Researcher: How does a nanobody grip a surface where many glutamates, which favor contact with water, lie among aromatic and aliphatic side chains? That is the problem at this site on the sulfur reduction protein DsrE from Methanobacteriales.

The target is: MKSALIIIDRAPYGCENAFSGLYIVIACLNSSLDADVLLMEDGVYAAVADQVSEAIGYPNVEELTYLIFPEGSVFVHERSLKERGLEEEDLVEAAEIINDEELHEILSAKSETAILKI

The starting nanobody is: EVKLVESGGGLVQPGGSLRLSCAASGRIFSIPPMGWYRQTPGKQRDLVAGINRNGFTKYGDSVKGRFTISRDNTKNTVYLQMNSLKPEDTAVYYCAARILLYGEGLPRYYWGQGTQVTVSS

Computed backbone of the complex, before any changes:
Amino acid sequence: MKSALIIIDRAPYGCENAFSGLYIVIACLNSSLDADVLLMEDGVYAAVADQVSEAIGYPNVEELTYLIFPEGSVFVHERSLKERGLEEEDLVEAAEIINDEELHEILSAKSETAILKI
Amino acid sequence: EVKLVESGGGLVQPGGSLRLSCAASGRIFSIPPMGWYRQTPGKQRDLVAGINRNGFTKYGDSVKGRFTISRDNTKNTVYLQMNSLKPEDTAVYYCAARILLYGEGLPRYYWGQGTQVTVSS
Repeated sequence: MKSALIIIDRAPYGCENAFSGLYIVIACLNSSLDADVLLMEDGVYAAVADQVSEAIGYPNVEELTYLIFPEGSVFVHERSLKERGLEEEDLVEAAEIINDEELHEILSAKSETAILKI
Repeated sequence: EVKLVESGGGLVQPGGSLRLSCAASGRIFSIPPMGWYRQTPGKQRDLVAGINRNGFTKYGDSVKGRFTISRDNTKNTVYLQMNSLKPEDTAVYYCAARILLYGEGLPRYYWGQGTQVTVSS
């Protein structure tokens, strides 16, 4: 096992899911394990820039995404954003928006990648 | 096959400037994040600068304010403008990219062969 992919597909529920996922990626990178996070479905809200997070009492997850870059990626699913009326301008700068074709490619690499949904 | 080709290194006086470039070629699935690392003998490679597909950048502390990373959106090419060079900047500079290829799954690091930058009187 050479890498990890952390998938967050639920809205930050009580703040803990987004933090847990991002901290896991950071811990992997600190241990020289390749790791990325994928935000999809309601999980895309974790990538919304600080003004909305602050309003709902969420900690500043934007700084955690900056710690991941450039060694890891914060992928955000484009169709999930579109369905929720979110645009690139609404997201943290470290977010990398991916289309359905890119998503399919990333998910098809299961044999060498540990996948953890939170 | 992916290839990263660096250019622009050389010898420069303290206080001078250099511009490095790195072109990524191959059957690249999507626009990769790219960056520059440097290595002096006996030490690990250190991040100099990185840039993602959206233009977001990150710099190593020792170069912040003096170096600027940029990219050409059409050619998968990254540039490093190095101003106010110091002898401590002397190193081999490596281009790196996290490239997603068809059939490979998650992005992997690819490295260039390196280009020497020497800052001395």

Modeller: It has to cover nonpolar patches without leaving buried charges unpaired. All structures and outcomes here are model predictions, untested by experiment. Numbering is sequential along each chain, not by an antibody scheme.

Researcher: The first trial is L106I in CDR3. The leucine rests against target L5, I106 and T113. What happens?

Modeller: Predicted binding is about the same, so the start remains the baseline, our best design so far. Isoleucine keeps only T113, and the contacts don't explain why that costs so little.

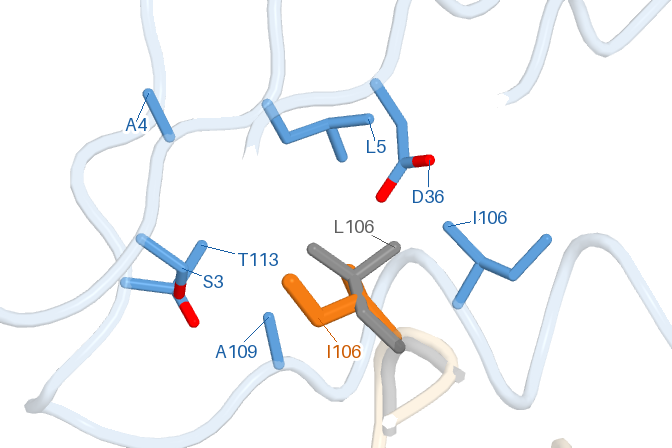
L106I beside target L5, I106 and T113, with the old side chain gray, the new one orange and target residues blue. The close-ups each come from a single predicted structure, whose polar contacts are dashed; a bond that most other predictions lack is treated as absent in the text.

Researcher: What about F56L with G105A? In CDR2, F56 lies against target Y66, F69, E93 and A94; in CDR3, the G105 backbone hydrogen-bonds to target E105.

Modeller: The pair is expected to reduce affinity and is dropped. Leucine keeps the same partners, but alanine trades its bond for contact with target A109, and binder S30, N52 and E104 lose hydrogen bonds. The loops may shift, though neither change is isolated.

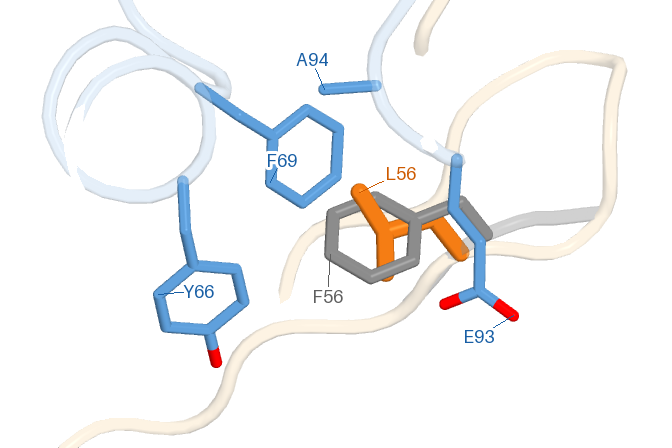
F56L with target Y66, F69, E93 and A94.

Researcher: And G105R alone, replacing that glycine bonded to target E105?

Modeller: It is predicted to bind far worse. No reliable arrangement of the complex emerges; perhaps the loop lacks room for arginine or needs glycine's backbone freedom.

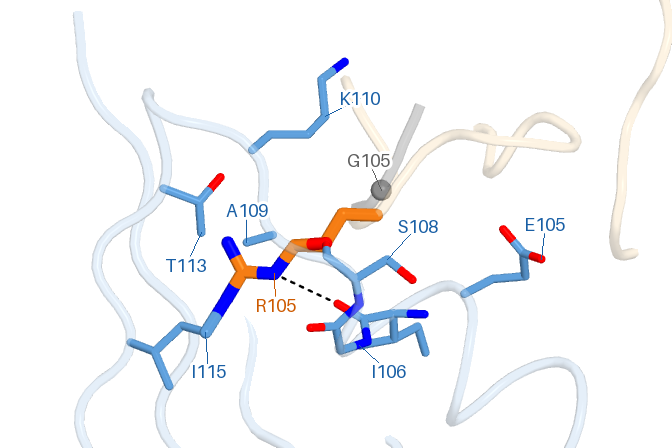
G105R near target E105, A109, K110 and T113.

Researcher: Suppose I51F and F56Y come together in CDR2. I51 only grazes target F69, while F56 covers the patch around target Y66 and F69.

Modeller: That variant is inferior by the score. F51 still hardly reaches the target, and Y56 loses Y66. Either extra bulk at 51 or the new hydroxyl could be responsible.

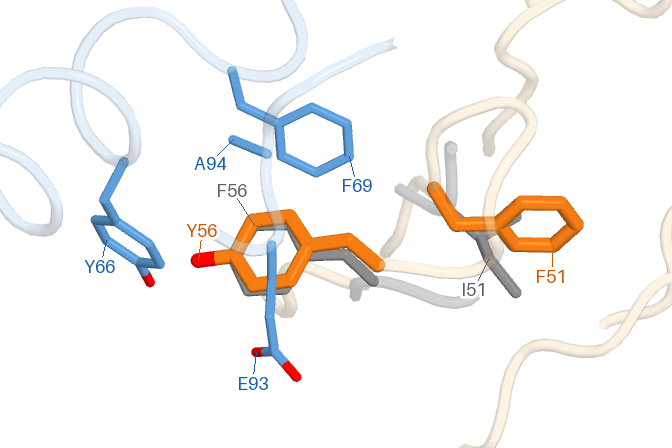
I51F and F56Y with target Y66, F69, E93 and A94.

Researcher: How about F56I with G103F? The ring sits on that same patch, and the G103 backbone in CDR3 bonds to target E105.

Modeller: Together they are predicted to diminish binding greatly, leaving no dependable structure. Removing the ring or crowding CDR3 might each contribute.

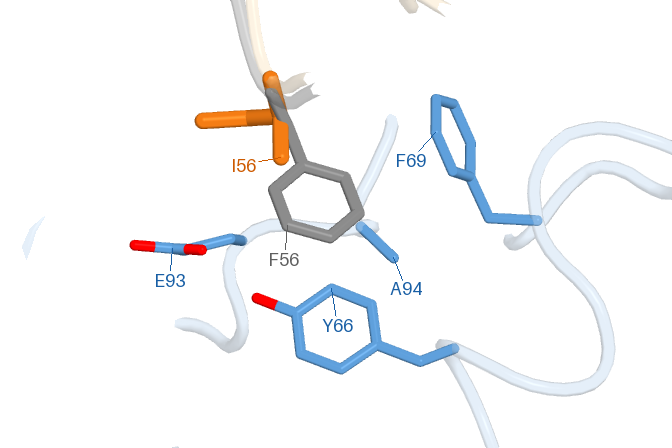
F56I beside target Y66, F69, E93 and A94.

Researcher: What does G105N do to the glycine whose backbone holds target E105?

Modeller: It is expected to reduce affinity. Asparagine touches target A109 and bonds to T113, but binder S30, N52 and G103 lose hydrogen bonds. Taken with the alanine and arginine variants, this suggests that a side chain here disturbs the wider fit.

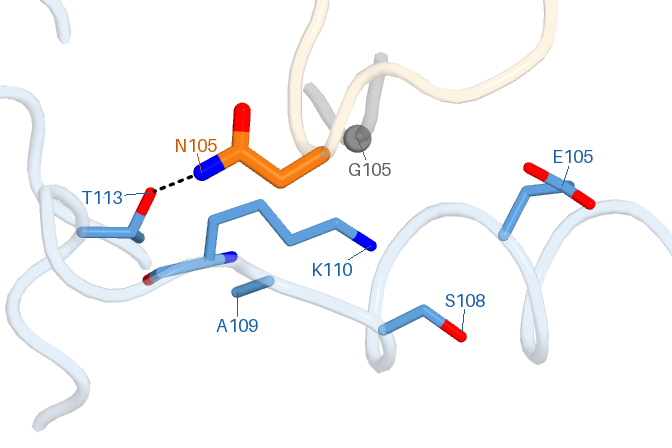
G105N with target E105, A109 and T113.

Researcher: Take R98F and L106A in CDR3. R98 forms a salt bridge with target D36 and a hydrogen bond with S73; L106 nestles against target L5, I106 and T113.

Modeller: This design is far inferior by the score and cannot be placed with confidence. Losing both a charge pair and nonpolar bulk is a plausible cause, but their shares are unknown.

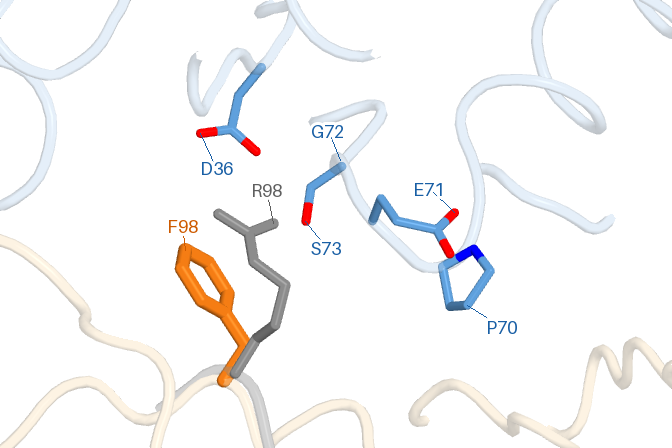
R98F, overlaid on the earlier design's pose, near target D36, E71 and S73.

Researcher: And Y109M, where the CDR3 tyrosine leans on target E71?

Modeller: It is predicted to boost binding and becomes the baseline. Methionine only brushes E71, so its contacts don't account for the gain.

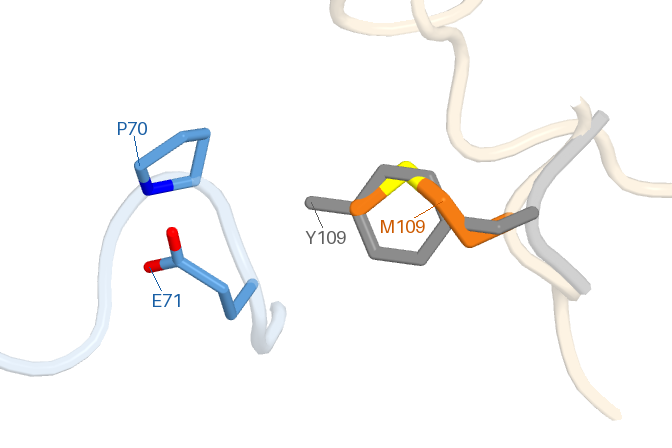
Y109M beside target P70 and E71.

Researcher: In CDR2, N52 touches target F69 and hydrogen-bonds to the E93 backbone. How does N52D fare?

Modeller: It is predicted to bind far worse than the new baseline. Aspartate keeps F69 but loses the bond, and binder G103 loses a backbone bond to target K110. A negative charge near target E93 and E96 is probably repelled.

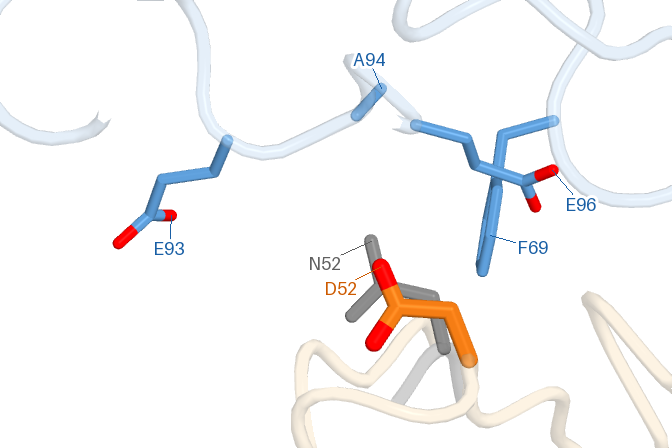
N52D with target F69, E93 and E96.

Researcher: What of F56N alone, at the ring contacting target Y66, F69, E93 and A94?

Modeller: That is expected to reduce affinity sharply, and there is no trustworthy pose to inspect. A small polar amide is presumably a poor cover for this aromatic patch.

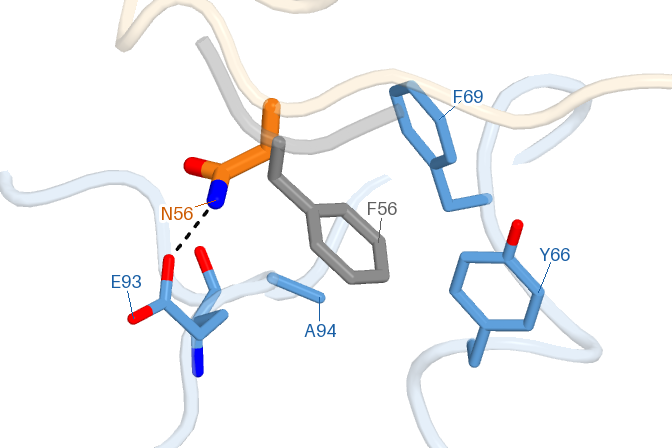
F56N near target Y66, F69, E93 and A94.

Researcher: And F56V, with the same starting contacts?

Modeller: Valine is predicted to diminish binding. It reaches only target E93, while binder N52, N54 and G103 lose hydrogen bonds. Being nonpolar seems insufficient without the reach to meet the target's rings.

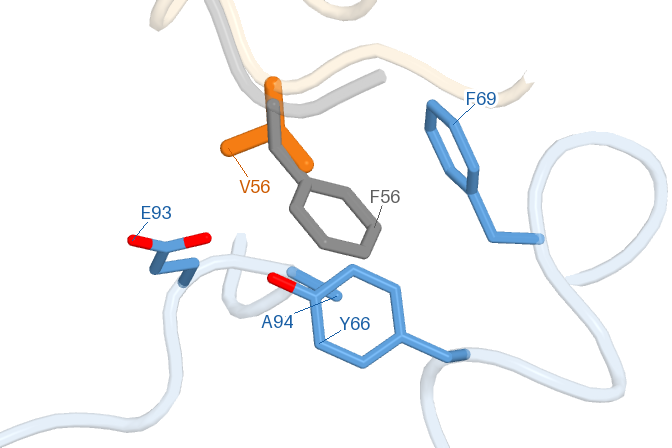
F56V with target Y66, F69, E93 and A94.

Researcher: Consider N54R with Y102R. N54 in CDR2 hydrogen-bonds to target E88, and Y102 in CDR3 skims target E101 and E105.

Modeller: The pair is expected to enhance affinity and joins Y109M in the baseline. R54 forms a salt bridge with target E88, lies along E88 and E93, and bonds to the backbones of E88, V92 and A95. R102 pairs with target E101. Elsewhere, binder R53 gains a salt bridge to target E96 and binder L100 meets target E102, while binder L106 leaves target T113. Matching the acidic surface probably helps, though neither arginine can take sole credit.

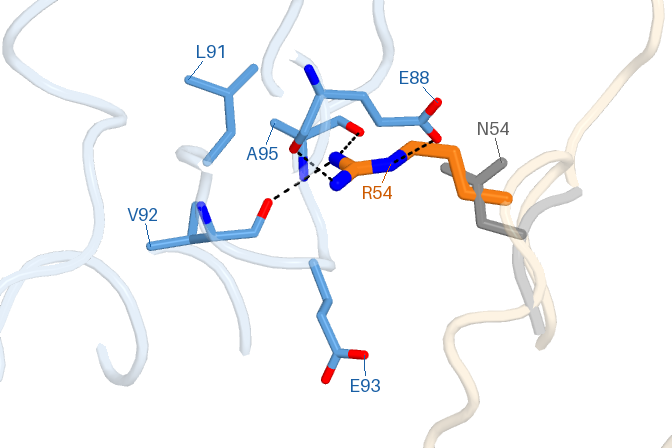
N54R among target E88, V92, E93 and A95.

Researcher: G50 in CDR2 scarcely meets target F69. What follows from G50V?

Modeller: It is about level by the score, so the baseline stays. Valine contacts target F69 and P70, and binder L100 reaches target I106. However, framework L47 loses target P70 and binder S30 loses its bond to target E102, so the effects may cancel.

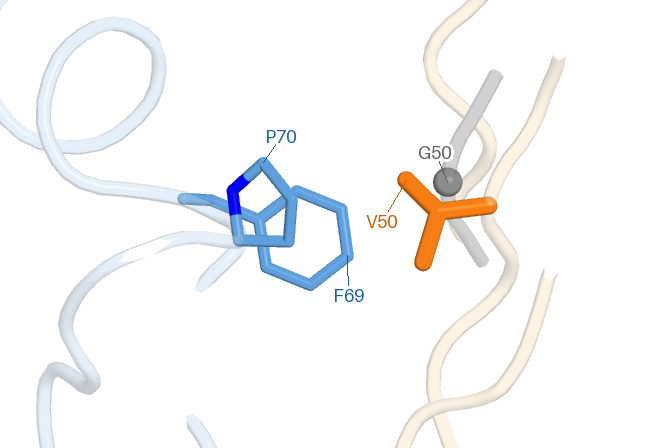
G50V beside target F69 and P70.

Researcher: What about G103A with E104Y? Both original CDR3 residues bond to target E105 through their backbones.

Modeller: Expected affinity hardly moves, and neither is kept. Both bonds persist, presumably because they need no particular side chain.

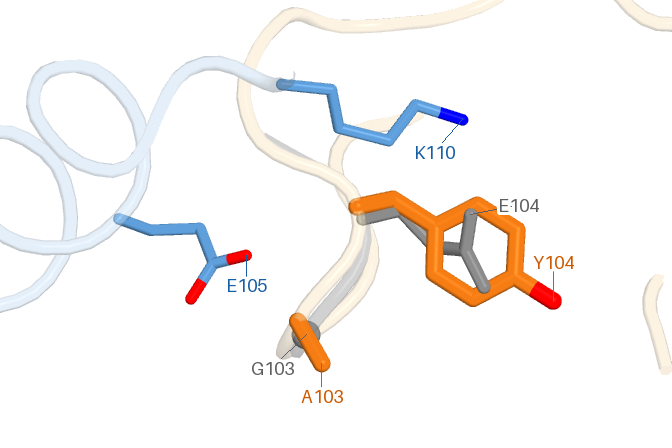
G103A and E104Y with target E105 and K110.

Researcher: And N52S? In this baseline, the asparagine touches target F69 and E96 and bonds to the E93 backbone.

Modeller: It is predicted to bind about equally well, so N52 stays. Serine retains only F69, and binder R54 loses contact with target E93. The hydrogen bond looks dispensable here, which supports charge as aspartate's problem.

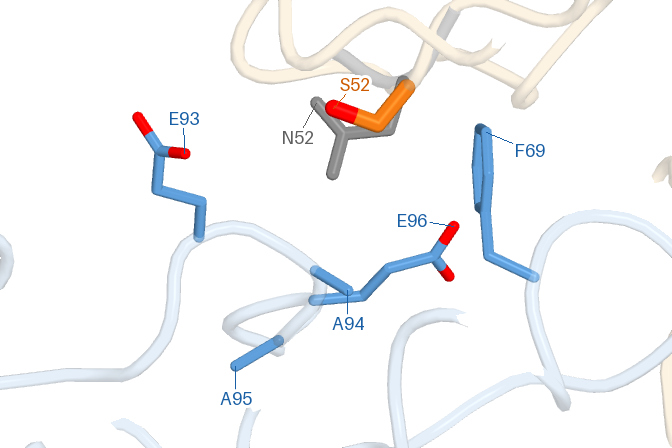
N52S near target F69, E93 and E96.

Researcher: How do Y59R and L101Y fare together? Y59 in CDR2 grazes target Y66, and L101 in CDR3 grazes target E105.

Modeller: Predicted binding is essentially unchanged, and the baseline holds. Binder L100 gains target I106, but both new side chains remain at the fringe, which may explain the tolerance.

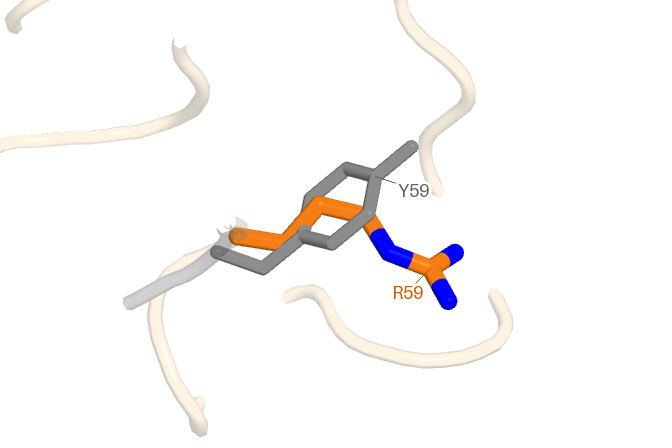
Y59R, with no target residue close enough to draw.

Researcher: Suppose K58R accompanies L101I. K58 in CDR2 lies against target Y66 and F69 and bonds to their backbones; L101 just reaches target E105.

Modeller: The variant roughly ties by the score and is not adopted. R58 bonds to the backbones of target L67 and F69 and still rests on F69, while I101 stays marginal. One long hydrogen-bond donor apparently substitutes for another.

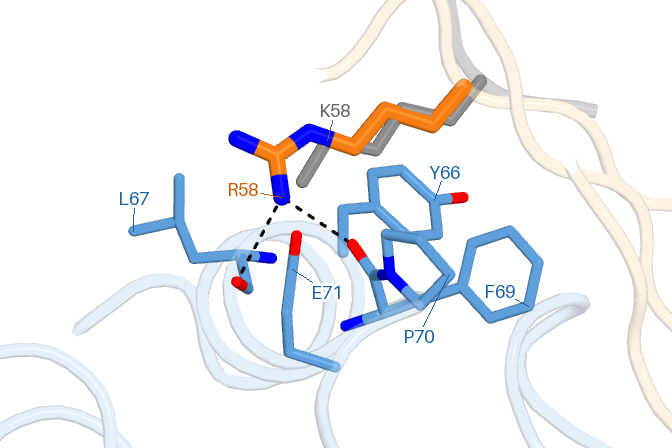
K58R with target Y66, L67 and F69.

Researcher: And F56Y with E104R? F56 contacts target Y66, F69, E93 and A94, and the E104 backbone bonds to target E105.

Modeller: Affinity is expected to stay similar, so neither is carried forward. R104 keeps the backbone bond, and Y56 again loses only target Y66. This casts suspicion on I51F in the earlier pairing, although both the baseline and the companion change differ.

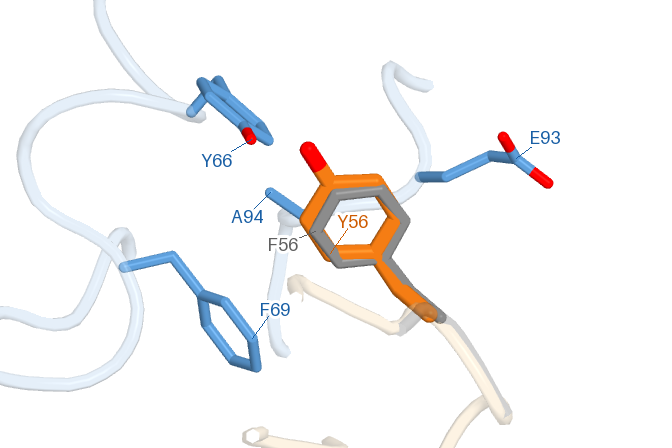
F56Y beside target Y66, F69, E93 and A94.

Researcher: Which design is best overall?

Modeller: The one carrying N54R, Y102R and Y109M. It is predicted to bind far better than the start, with a confidently modelled interface.

Its sequence is: EVKLVESGGGLVQPGGSLRLSCAASGRIFSIPPMGWYRQTPGKQRDLVAGINRRGFTKYGDSVKGRFTISRDNTKNTVYLQMNSLKPEDTAVYYCAARILLRGEGLPRMYWGQGTQVTVSS

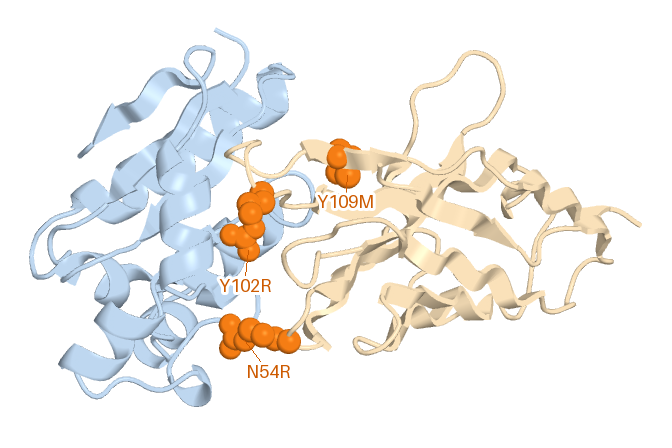
The whole final complex, with the target pale blue, the binder pale orange and side chains that differ from the start as orange spheres.

Researcher: What does this target want from a binder?

Modeller: The predictions favor positive side chains facing its acids: binder R53 at target E96 and E102, R54 at target E88, R98 at target D36, and R102 at target E101. They also favor a large nonpolar side chain, such as phenylalanine, at binder 56 against target Y66 and F69, with lysine or arginine at 58 bonding to the nearby backbone.

In CDR3, they favor methionine over tyrosine at 109, and glycine at 105, where the backbone of binder 103 to 105 holds target E105. Binder L106 and P107 add nonpolar contact with target L5, I106 and F75. The things to avoid in the binder are a negative charge at 52, a small side chain at 56, especially a polar one, replacing G105, and giving up R98 and L106 together.